# Tuning a minibinder against a DUF6878 protein

The target is a protein from Sphaerotilaceae containing DUF6878, a domain of unknown function. The sequence used here may be just one domain of the full protein.

The binding site spans exposed strands bearing aromatic side chains, glycine-rich loops and an acidic stretch of helix. An 88-residue minibinder meets it with two strands, two helices and their loops. All structures and binding outcomes here are computed predictions, not assay results.

Target sequence: MTPEKTNNSADATEPARYVIDEASVLGRNRRILLATLVQAGAVTATATYVGCGDSGGVEDVSVEMPAEAPFNMAALVTMFAERGVFENGEWQTTIVEQQLSIEQALRDFADEVIDVVHGGWENGDGGSGSVIFDCQAGTVRIEHTAYFTDSDYEETTF

Starting binder: PPEPTLRIEFRYKGKEYIAPMKPSEKEAPDRFLAHVEAERGRLSRRMLRILLAIGQLMREVRDSGDPAEAIRRADARMDRVLDRELGR

The predicted pose of the binder on its target:
Amino acid sequence: MTPEKTNNSADATEPARYVIDEASVLGRNRRILLATLVQAGAVTATATYVGCGDSGGVEDVSVEMPAEAPFNMAALVTMFAERGVFENGEWQTTIVEQQLSIEQALRDFADEVIDVVHGGWENGDGGSGSVIFDCQAGTVRIEHTAYFTDSDYEETTF
Amino acid sequence: PPEPTLRIEFRYKGKEYIAPMKPSEKEAPDRFLAHVEAERGRLSRRMLRILLAIGQLMREVRDSGDPAEAIRRADARMDRVLDRELGR
């Protein structure tokens, strides 16, 4: 099930909101990751991304701890994933569990949510941004910049 | 002996994709490519290239006079495509 998308473009001063289906893979993983980060005492987690042309994705993942306490990025977490199998001329989708390091889980979640909210963002001119887990607020937000290309003609003679 | 099977598996942006095909499934390549075309506008260019490569390899296996050899060649080619596209 695809997360429901709502965006009030008539109010330019209000941040866009995206309503995630809580039963979806994305919704379940959001809860798991926020709970994991909160239980570890994290302040924020941030996945940065950049891309253009036809490539891009999460570049870096970091977790902010109070007083620069260490965070174990290698600790394992059980996450959900969609598994698509093409059978009898149709895609059949199931939800499976997988065990990942927290680092990989944050990266995979960020890649997925960026694709859902900004589908095709890495095509052409591309973009960059951050997926931010705010542990105090219990929210995930995306700060996204979309790029575009403009051209100027110049001629220089020697 | 059982019919050899082309079986392409990959993971992209947290999702697993499995595309098995037996050479006897004569309509599978065209149905696969029809799904790709229906979703083209929603796909990244990278994902589109992966899926188009799969569909083309399915056609080659379907049309081959030596399916087991075609499957071995398709597997090798698909590994190169996935290595290139997914940074593996």

Each design makes one or more swaps in the best binder so far, called the parent sequence, and is compared with it.

## Ile18→Trp

Ile18, on the binder's second strand, rests against the target's Arg83 and Val85 while its backbone pairs with Gly84 and Phe86. With tryptophan here, predicted binding is sharply reduced.

Trp18 keeps those contacts, but binder Pro20 moves from target Val85 to Glu87, and binder His35 loses its hydrogen bond to target Glu90. The bulky ring probably nudges its neighbors out of place. The parent sequence stays.

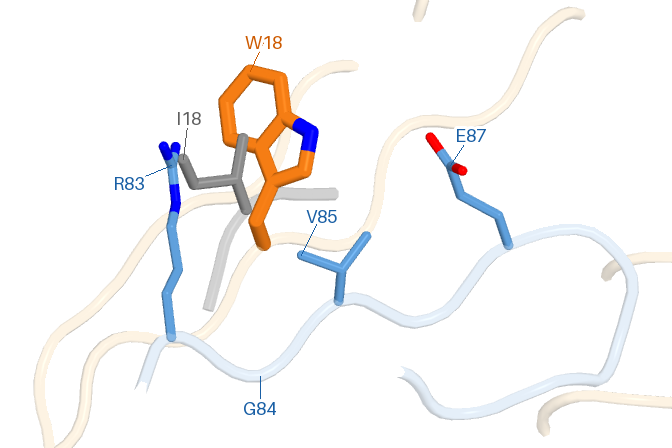
Ile18→Trp beside target Arg83, Gly84, Val85 and Glu87, with the old side chain gray, the new one orange and target residues blue. These views use one predicted model apiece and draw its polar contacts as dashes; a bond that most other predictions lack is treated as absent in the text.

## Ser44→Leu

Ser44 sits in the loop before the binder's second helix, touching target Glu122. Leucine leaves predicted binding greatly reduced, and the swap is dropped.

No reliable bound arrangement emerges, so the new contacts are unknown. A larger, greasy side chain may fit poorly against this polar target loop.

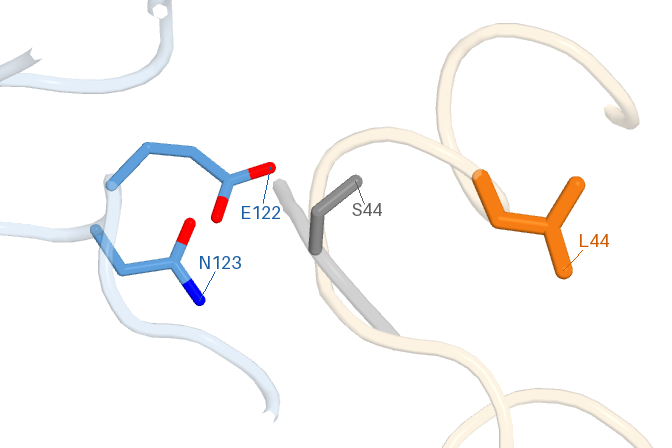
Ser44→Leu, overlaid on the parent's pose, near target Glu122 and Asn123.

## Arg49→Leu

On the binder's second helix, Arg49 forms a salt bridge with target Asp54. Predicted binding is reduced when leucine takes its place.

Leu49 finds no lasting partner, and binder Arg45 and His35 lose hydrogen bonds to target Gly53 and Glu90, respectively. The aspartate likely favors a long, positive partner, so Arg49 stays.

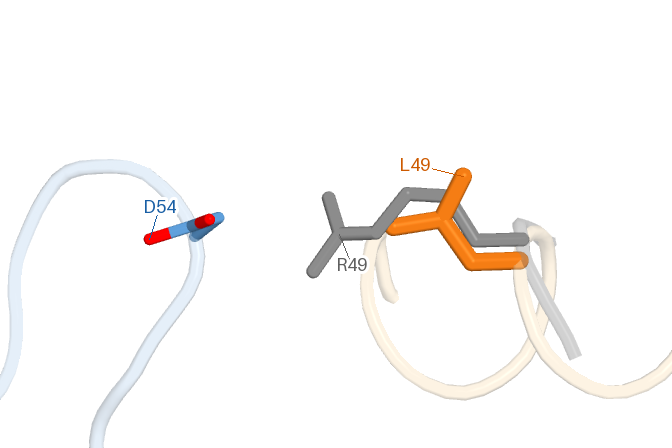
Arg49→Leu and target Asp54.

## Lys15→Glu, Ile18→Leu and Arg31→Tyr

Binder Lys15 forms a salt bridge with target Glu82, Ile18 lies along target Arg83 and Val85, and Arg31, on the first helix, touches target Gly89. Together, the swaps give strongly reduced predicted binding.

The model cannot place this binder with confidence. Setting Glu15 opposite another glutamate is a plausible cause, but the design cannot separate the three effects. None is kept.

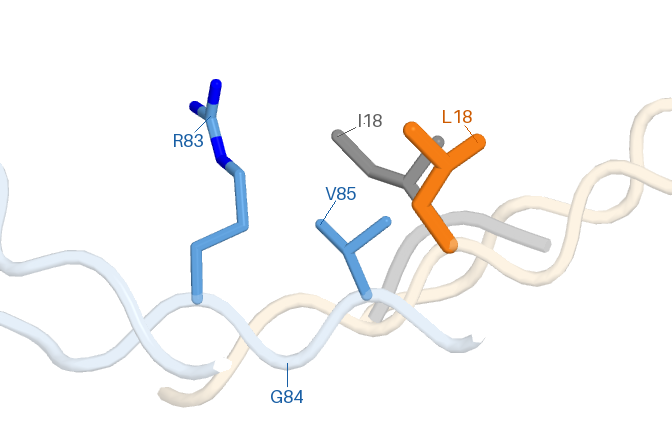
Ile18→Leu with target Arg83, Gly84 and Val85.

## Glu16→Arg

Glu16, on the binder's second strand, makes backbone hydrogen bonds to target Glu82 and Gly84 and a salt bridge to Arg83. Reversing its charge leaves predicted binding much reduced.

There is no dependable pose to inspect, but repulsion between the new arginine and target Arg83 could disrupt the strand pairing. The swap is discarded.

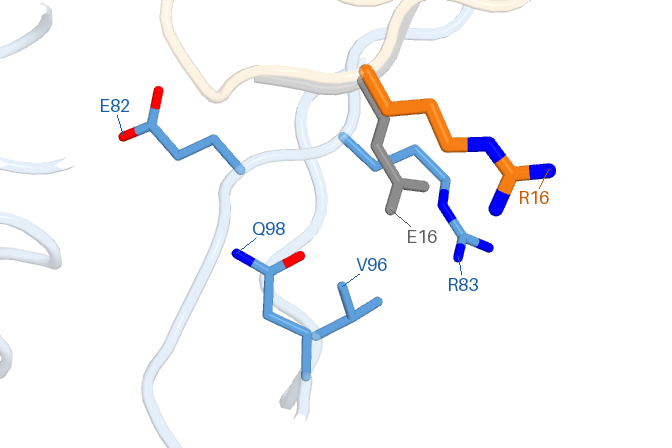
Glu16→Arg among target Glu82, Arg83, Val96 and Gln98.

## Leu43→Thr

Leu43, in the binder loop before the second helix, only grazes target Asn123. With threonine, predicted binding is improved, and this design becomes the parent sequence.

Residue 43 now makes a backbone hydrogen bond to target Asn123. Any side chain could in principle allow that bond, so the effect may be indirect, through how the loop settles.

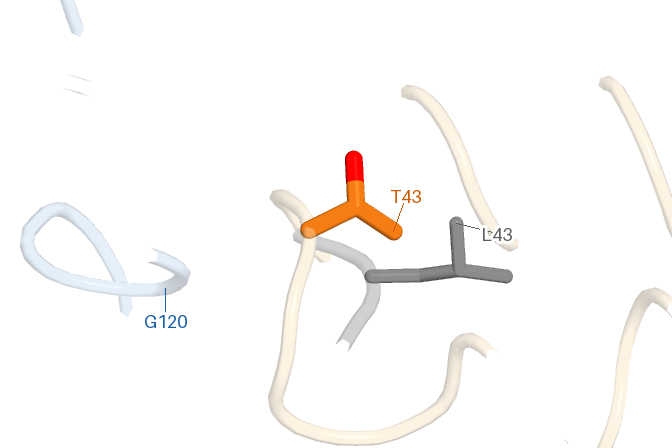
Leu43→Thr near target Gly120.

## Arg42→Gln

In the same binder loop, Arg42 shares a backbone hydrogen bond with target Gly120. The glutamine design has reduced predicted binding and is set aside.

Gln42 loses that bond and hardly reaches Gly120, though binder Lys15 gains contact with target Glu82. Arginine may help position the loop, perhaps because its charge suits the acidic surroundings.

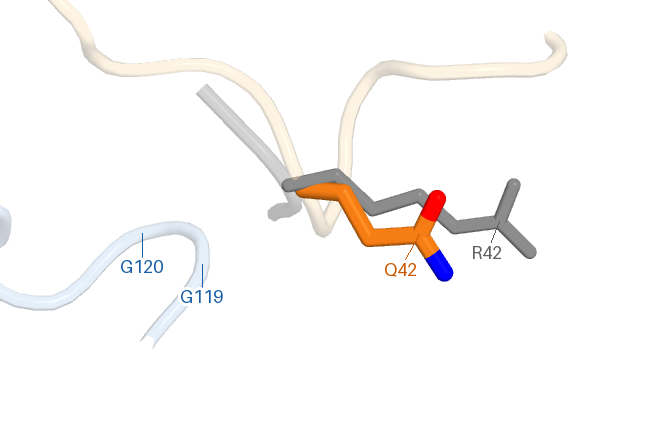
Arg42→Gln beside target Gly119 and Gly120.

## Lys13→Arg, Ala28→Ile and Arg42→Tyr

Lys13, in the loop between the binder's strands, touches target Asp111, forms salt bridges with Asp115 and Glu122, and hydrogen-bonds to the Gly56 backbone. Binder Ala28, on the first helix, brushes target Phe86, while Arg42 bonds to target Gly120. Predicted binding is greatly reduced by the combination.

Ile28 now presses on target Phe86, but Arg13 merely touches Asp115, and Tyr42 lies against Gly119 and Gly120 without the hydrogen bond. Binder Ser44 and Arg45 also lose contacts. The added packing apparently cannot offset the lost polar interactions, and the parent sequence stands.

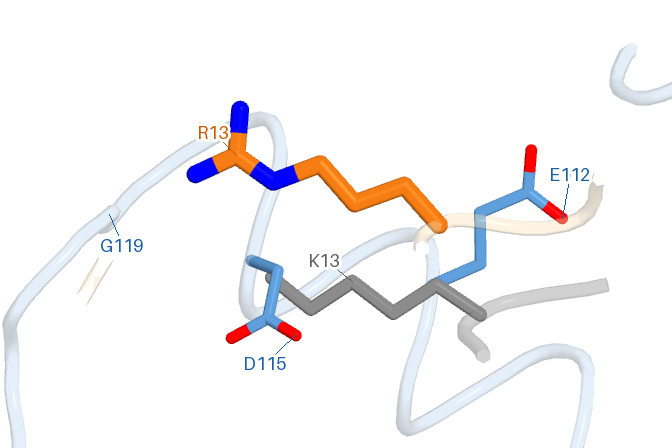
Lys13→Arg, with the old binder overlaid on the new pose, near target Glu112, Asp115 and Gly119.

## Glu16→Asp, Pro20→Ala and Met58→Phe

On the binder's second strand, Glu16 forms a salt bridge with target Arg83 and Pro20 touches target Val85. Met58, on the second helix, skims target Phe86. This trio gives improved predicted binding, and all three swaps enter the parent sequence.

Asp16 gives up the salt bridge but keeps its backbone bond to target Gly84. Ala20 gains a backbone hydrogen bond to target Phe86, plausibly because alanine has the amide hydrogen that proline lacks. Phe58 packs against Phe86 too, as does binder Ala28. Longer strand pairing and fuller aromatic packing could both help, but no single swap can be credited.

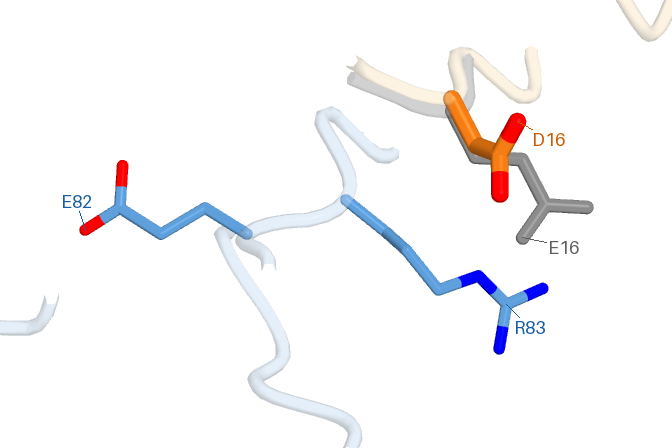
Glu16→Asp next to target Glu82 and Arg83.

## Lys13→Pro, Arg49→Ile and Phe58→Leu

Binder Lys13 and Arg49 make salt bridges, the first to target Asp115 and Glu122 and the second to Asp54, while Phe58 rests on target Phe86. Replacing all three leaves predicted binding heavily reduced.

The binder shifts, and its residues 42 to 44 lose their contacts. Pro13 touches target Asp108 and Asp111 without salt bridges, Ile49 has no steady partner, and Leu58 scarcely reaches Phe86. Removing positive charges from this acidic interface is a likely contributor. The swaps are rejected.

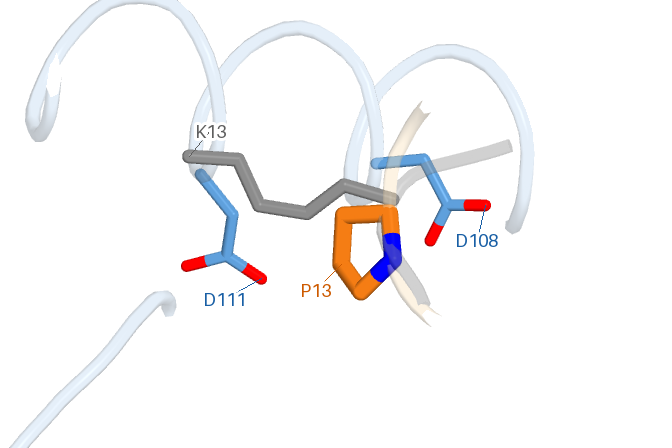
Lys13→Pro, with the old binder overlaid on the new pose, beside target Asp108 and Asp111.

## Lys13→Arg, Phe32→Leu and Phe58→His

Binder Lys13 reaches into the target's acidic cluster. Phe32, on the first helix, packs against target Phe86 and Trp91, and Phe58 also meets Phe86. The result is a large reduction in predicted binding, so nothing carries forward.

This time Arg13 keeps the lysine's contacts. Leu32 still touches both rings and adds a backbone bond to Trp91, but His58 loses steady contact, and binder Ser44 and Arg45 lose contacts as well. Weaker aromatic packing is a reasonable, unproven explanation.

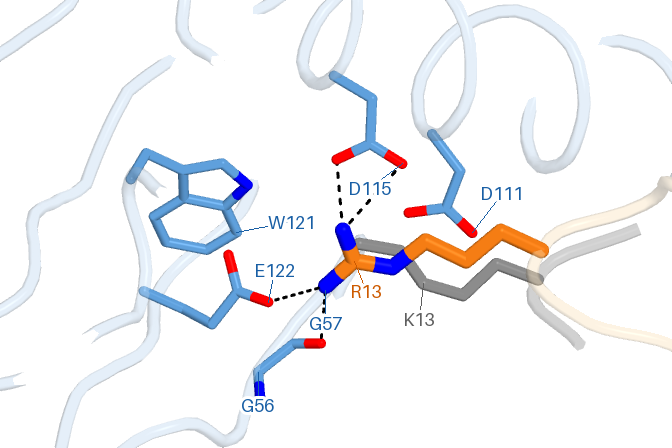
Lys13→Arg with target Gly56, Gly57, Asp111, Asp115, Trp121 and Glu122.

## Gly14→Leu, Tyr17→Trp and His35→Lys

Gly14, between the binder's strands, lightly touches target Asp108. Binder Tyr17 lies against target Gly84, and His35, on the first helix, against target Trp91. Predicted binding is severely reduced, and the parent sequence remains.

The model finds no convincing pose, so contacts cannot explain the result. The turn may need glycine's flexibility, though either other swap could be responsible.

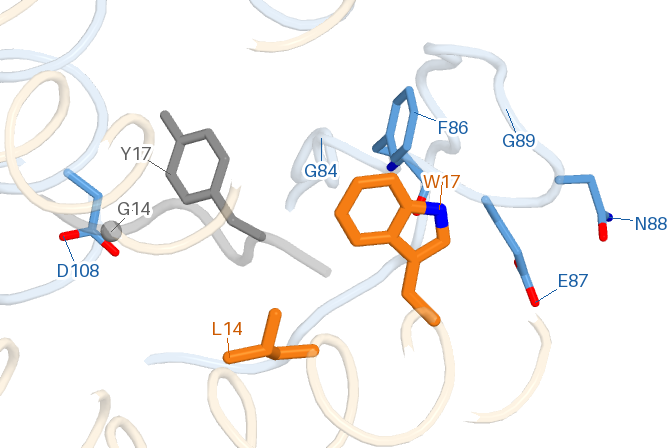
Tyr17→Trp and Gly14→Leu, overlaid on the parent's pose, with target Gly84, Phe86, Glu87, Asn88, Gly89 and Asp108.

## Thr43→Leu

Binder Thr43 hydrogen-bonds through its backbone to target Asn123. Restoring the original leucine leaves predicted binding essentially unchanged.

Leu43 now makes the same bond, while binder Lys15 gains a salt bridge to target Glu112 and Arg42 touches target Gly119. The loop apparently no longer depends on threonine in this background. With no clear gain, Thr43 stays.

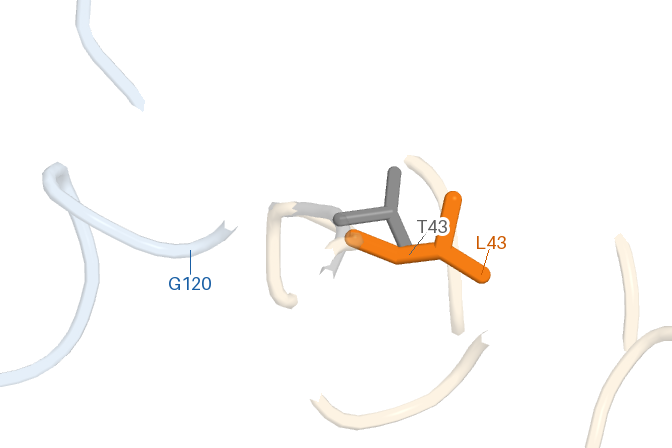
Thr43→Leu near target Gly120.

## Phe32→Lys, His35→Leu and Arg45→Tyr

Binder Phe32 touches target Phe86 and Trp91, and His35 also leans on Trp91. Arg45, on the second helix, hydrogen-bonds to target Gly53, Asp54 and Asn123. With these swaps, predicted binding is drastically reduced.

Lys32 only grazes Trp91, and Leu35 makes no lasting contact. Tyr45 still touches Asp54 and bonds to Asn123, but loses the other hydrogen bonds. Both the aromatic patch and the polar loop contacts probably suffer, and the design is dropped.

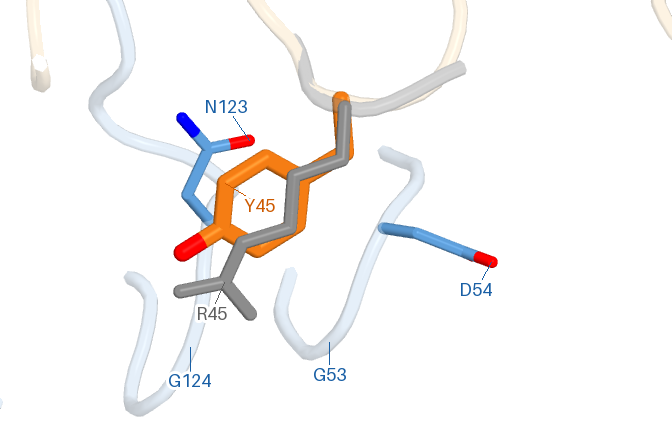
Arg45→Tyr among target Gly53, Asp54, Asn123 and Gly124.

## Ile18→Leu

Binder Ile18 pairs with the backbone of target Gly84 and Phe86 and touches Val85. With leucine as the only swap, predicted binding is about the same, and the parent sequence keeps isoleucine.

Leu18 preserves the pairing and leans toward target Arg83 instead. A similarly sized aliphatic residue seems to fit where tryptophan does not. This points to Lys15→Glu or Arg31→Tyr in the earlier triple swap, although the background differs.

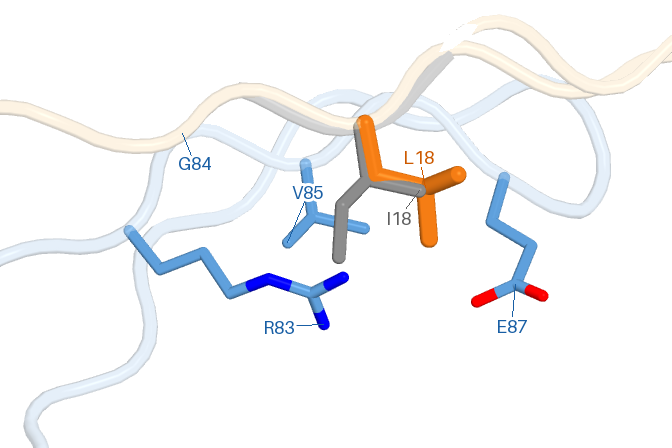
Ile18→Leu alongside target Arg83, Gly84, Val85 and Glu87.

## Ala19→Leu

Ala19, on the binder's second strand, makes only glancing contact with target Phe86. Leucine leaves predicted binding effectively unchanged and is not adopted.

Leu19 packs against target Phe86 and Trp91, and binder Phe32 gains a backbone bond to Trp91. There seems to be room here, but the contacts do not explain why filling it brings no gain.

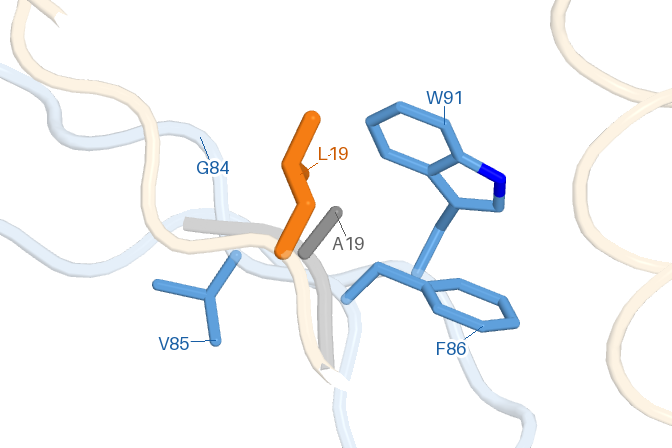
Ala19→Leu with target Gly84, Val85, Phe86 and Trp91.

## Arg46→Lys

Arg46, on the binder's second helix, touches target Ser55 and makes both a backbone hydrogen bond and a salt bridge with Asp54. Predicted binding holds roughly steady with lysine.

Lys46 loses only the salt bridge, which may be dispensable because binder Arg49 also pairs with Asp54. The parent sequence retains arginine.

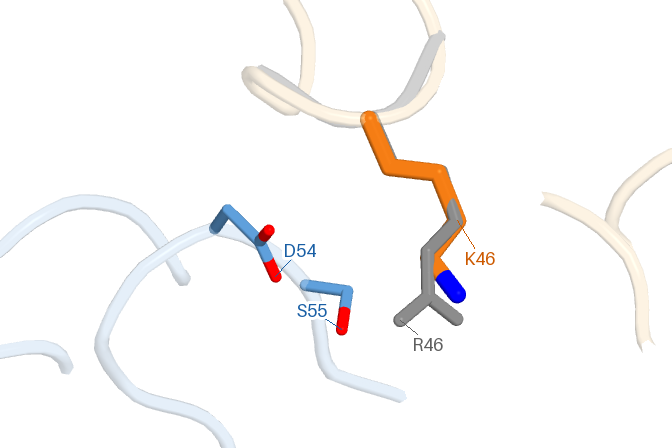
Arg46→Lys beside target Asp54 and Ser55.

## The overall best design

The best binder carries Glu16→Asp, Pro20→Ala, Leu43→Thr and Met58→Phe. Its predicted binding is greatly improved over the start, and its interface is modelled with confidence.

Final binder: PPEPTLRIEFRYKGKDYIAAMKPSEKEAPDRFLAHVEAERGRTSRRMLRILLAIGQLFREVRDSGDPAEAIRRADARMDRVLDRELGR

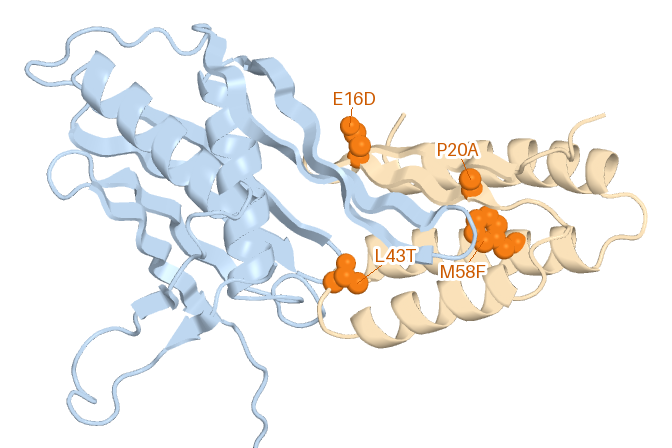
The whole final complex, with the target pale blue, the binder pale orange and the side chains that differ from the start as orange spheres.

## What this target wants

The predictions favor a binder strand that pairs with target Gly84 and Phe86 through positions 16, 18 and 20. That means an acidic residue at 16, isoleucine or leucine at 18, and probably a free backbone amide at 20. Binder Phe32, His35 and Phe58 appear well suited to covering target Phe86 and Trp91, though they were only changed in combinations.

The acidic regions favor positive partners: binder Lys13 for target Asp115 and Glu122, Lys15 for Glu82, and Arg45 and Arg49 around Asp54. Of these, only Arg49 was tested alone. The nearby binder loop fares best with arginine at 42 and a small serine at 44, while positions 19, 43 and 46 allow some latitude.

The predictions argue against arginine at binder position 16, tryptophan at 18, leucine at 44, and trading salt bridges on the acidic surface for hydrophobic side chains.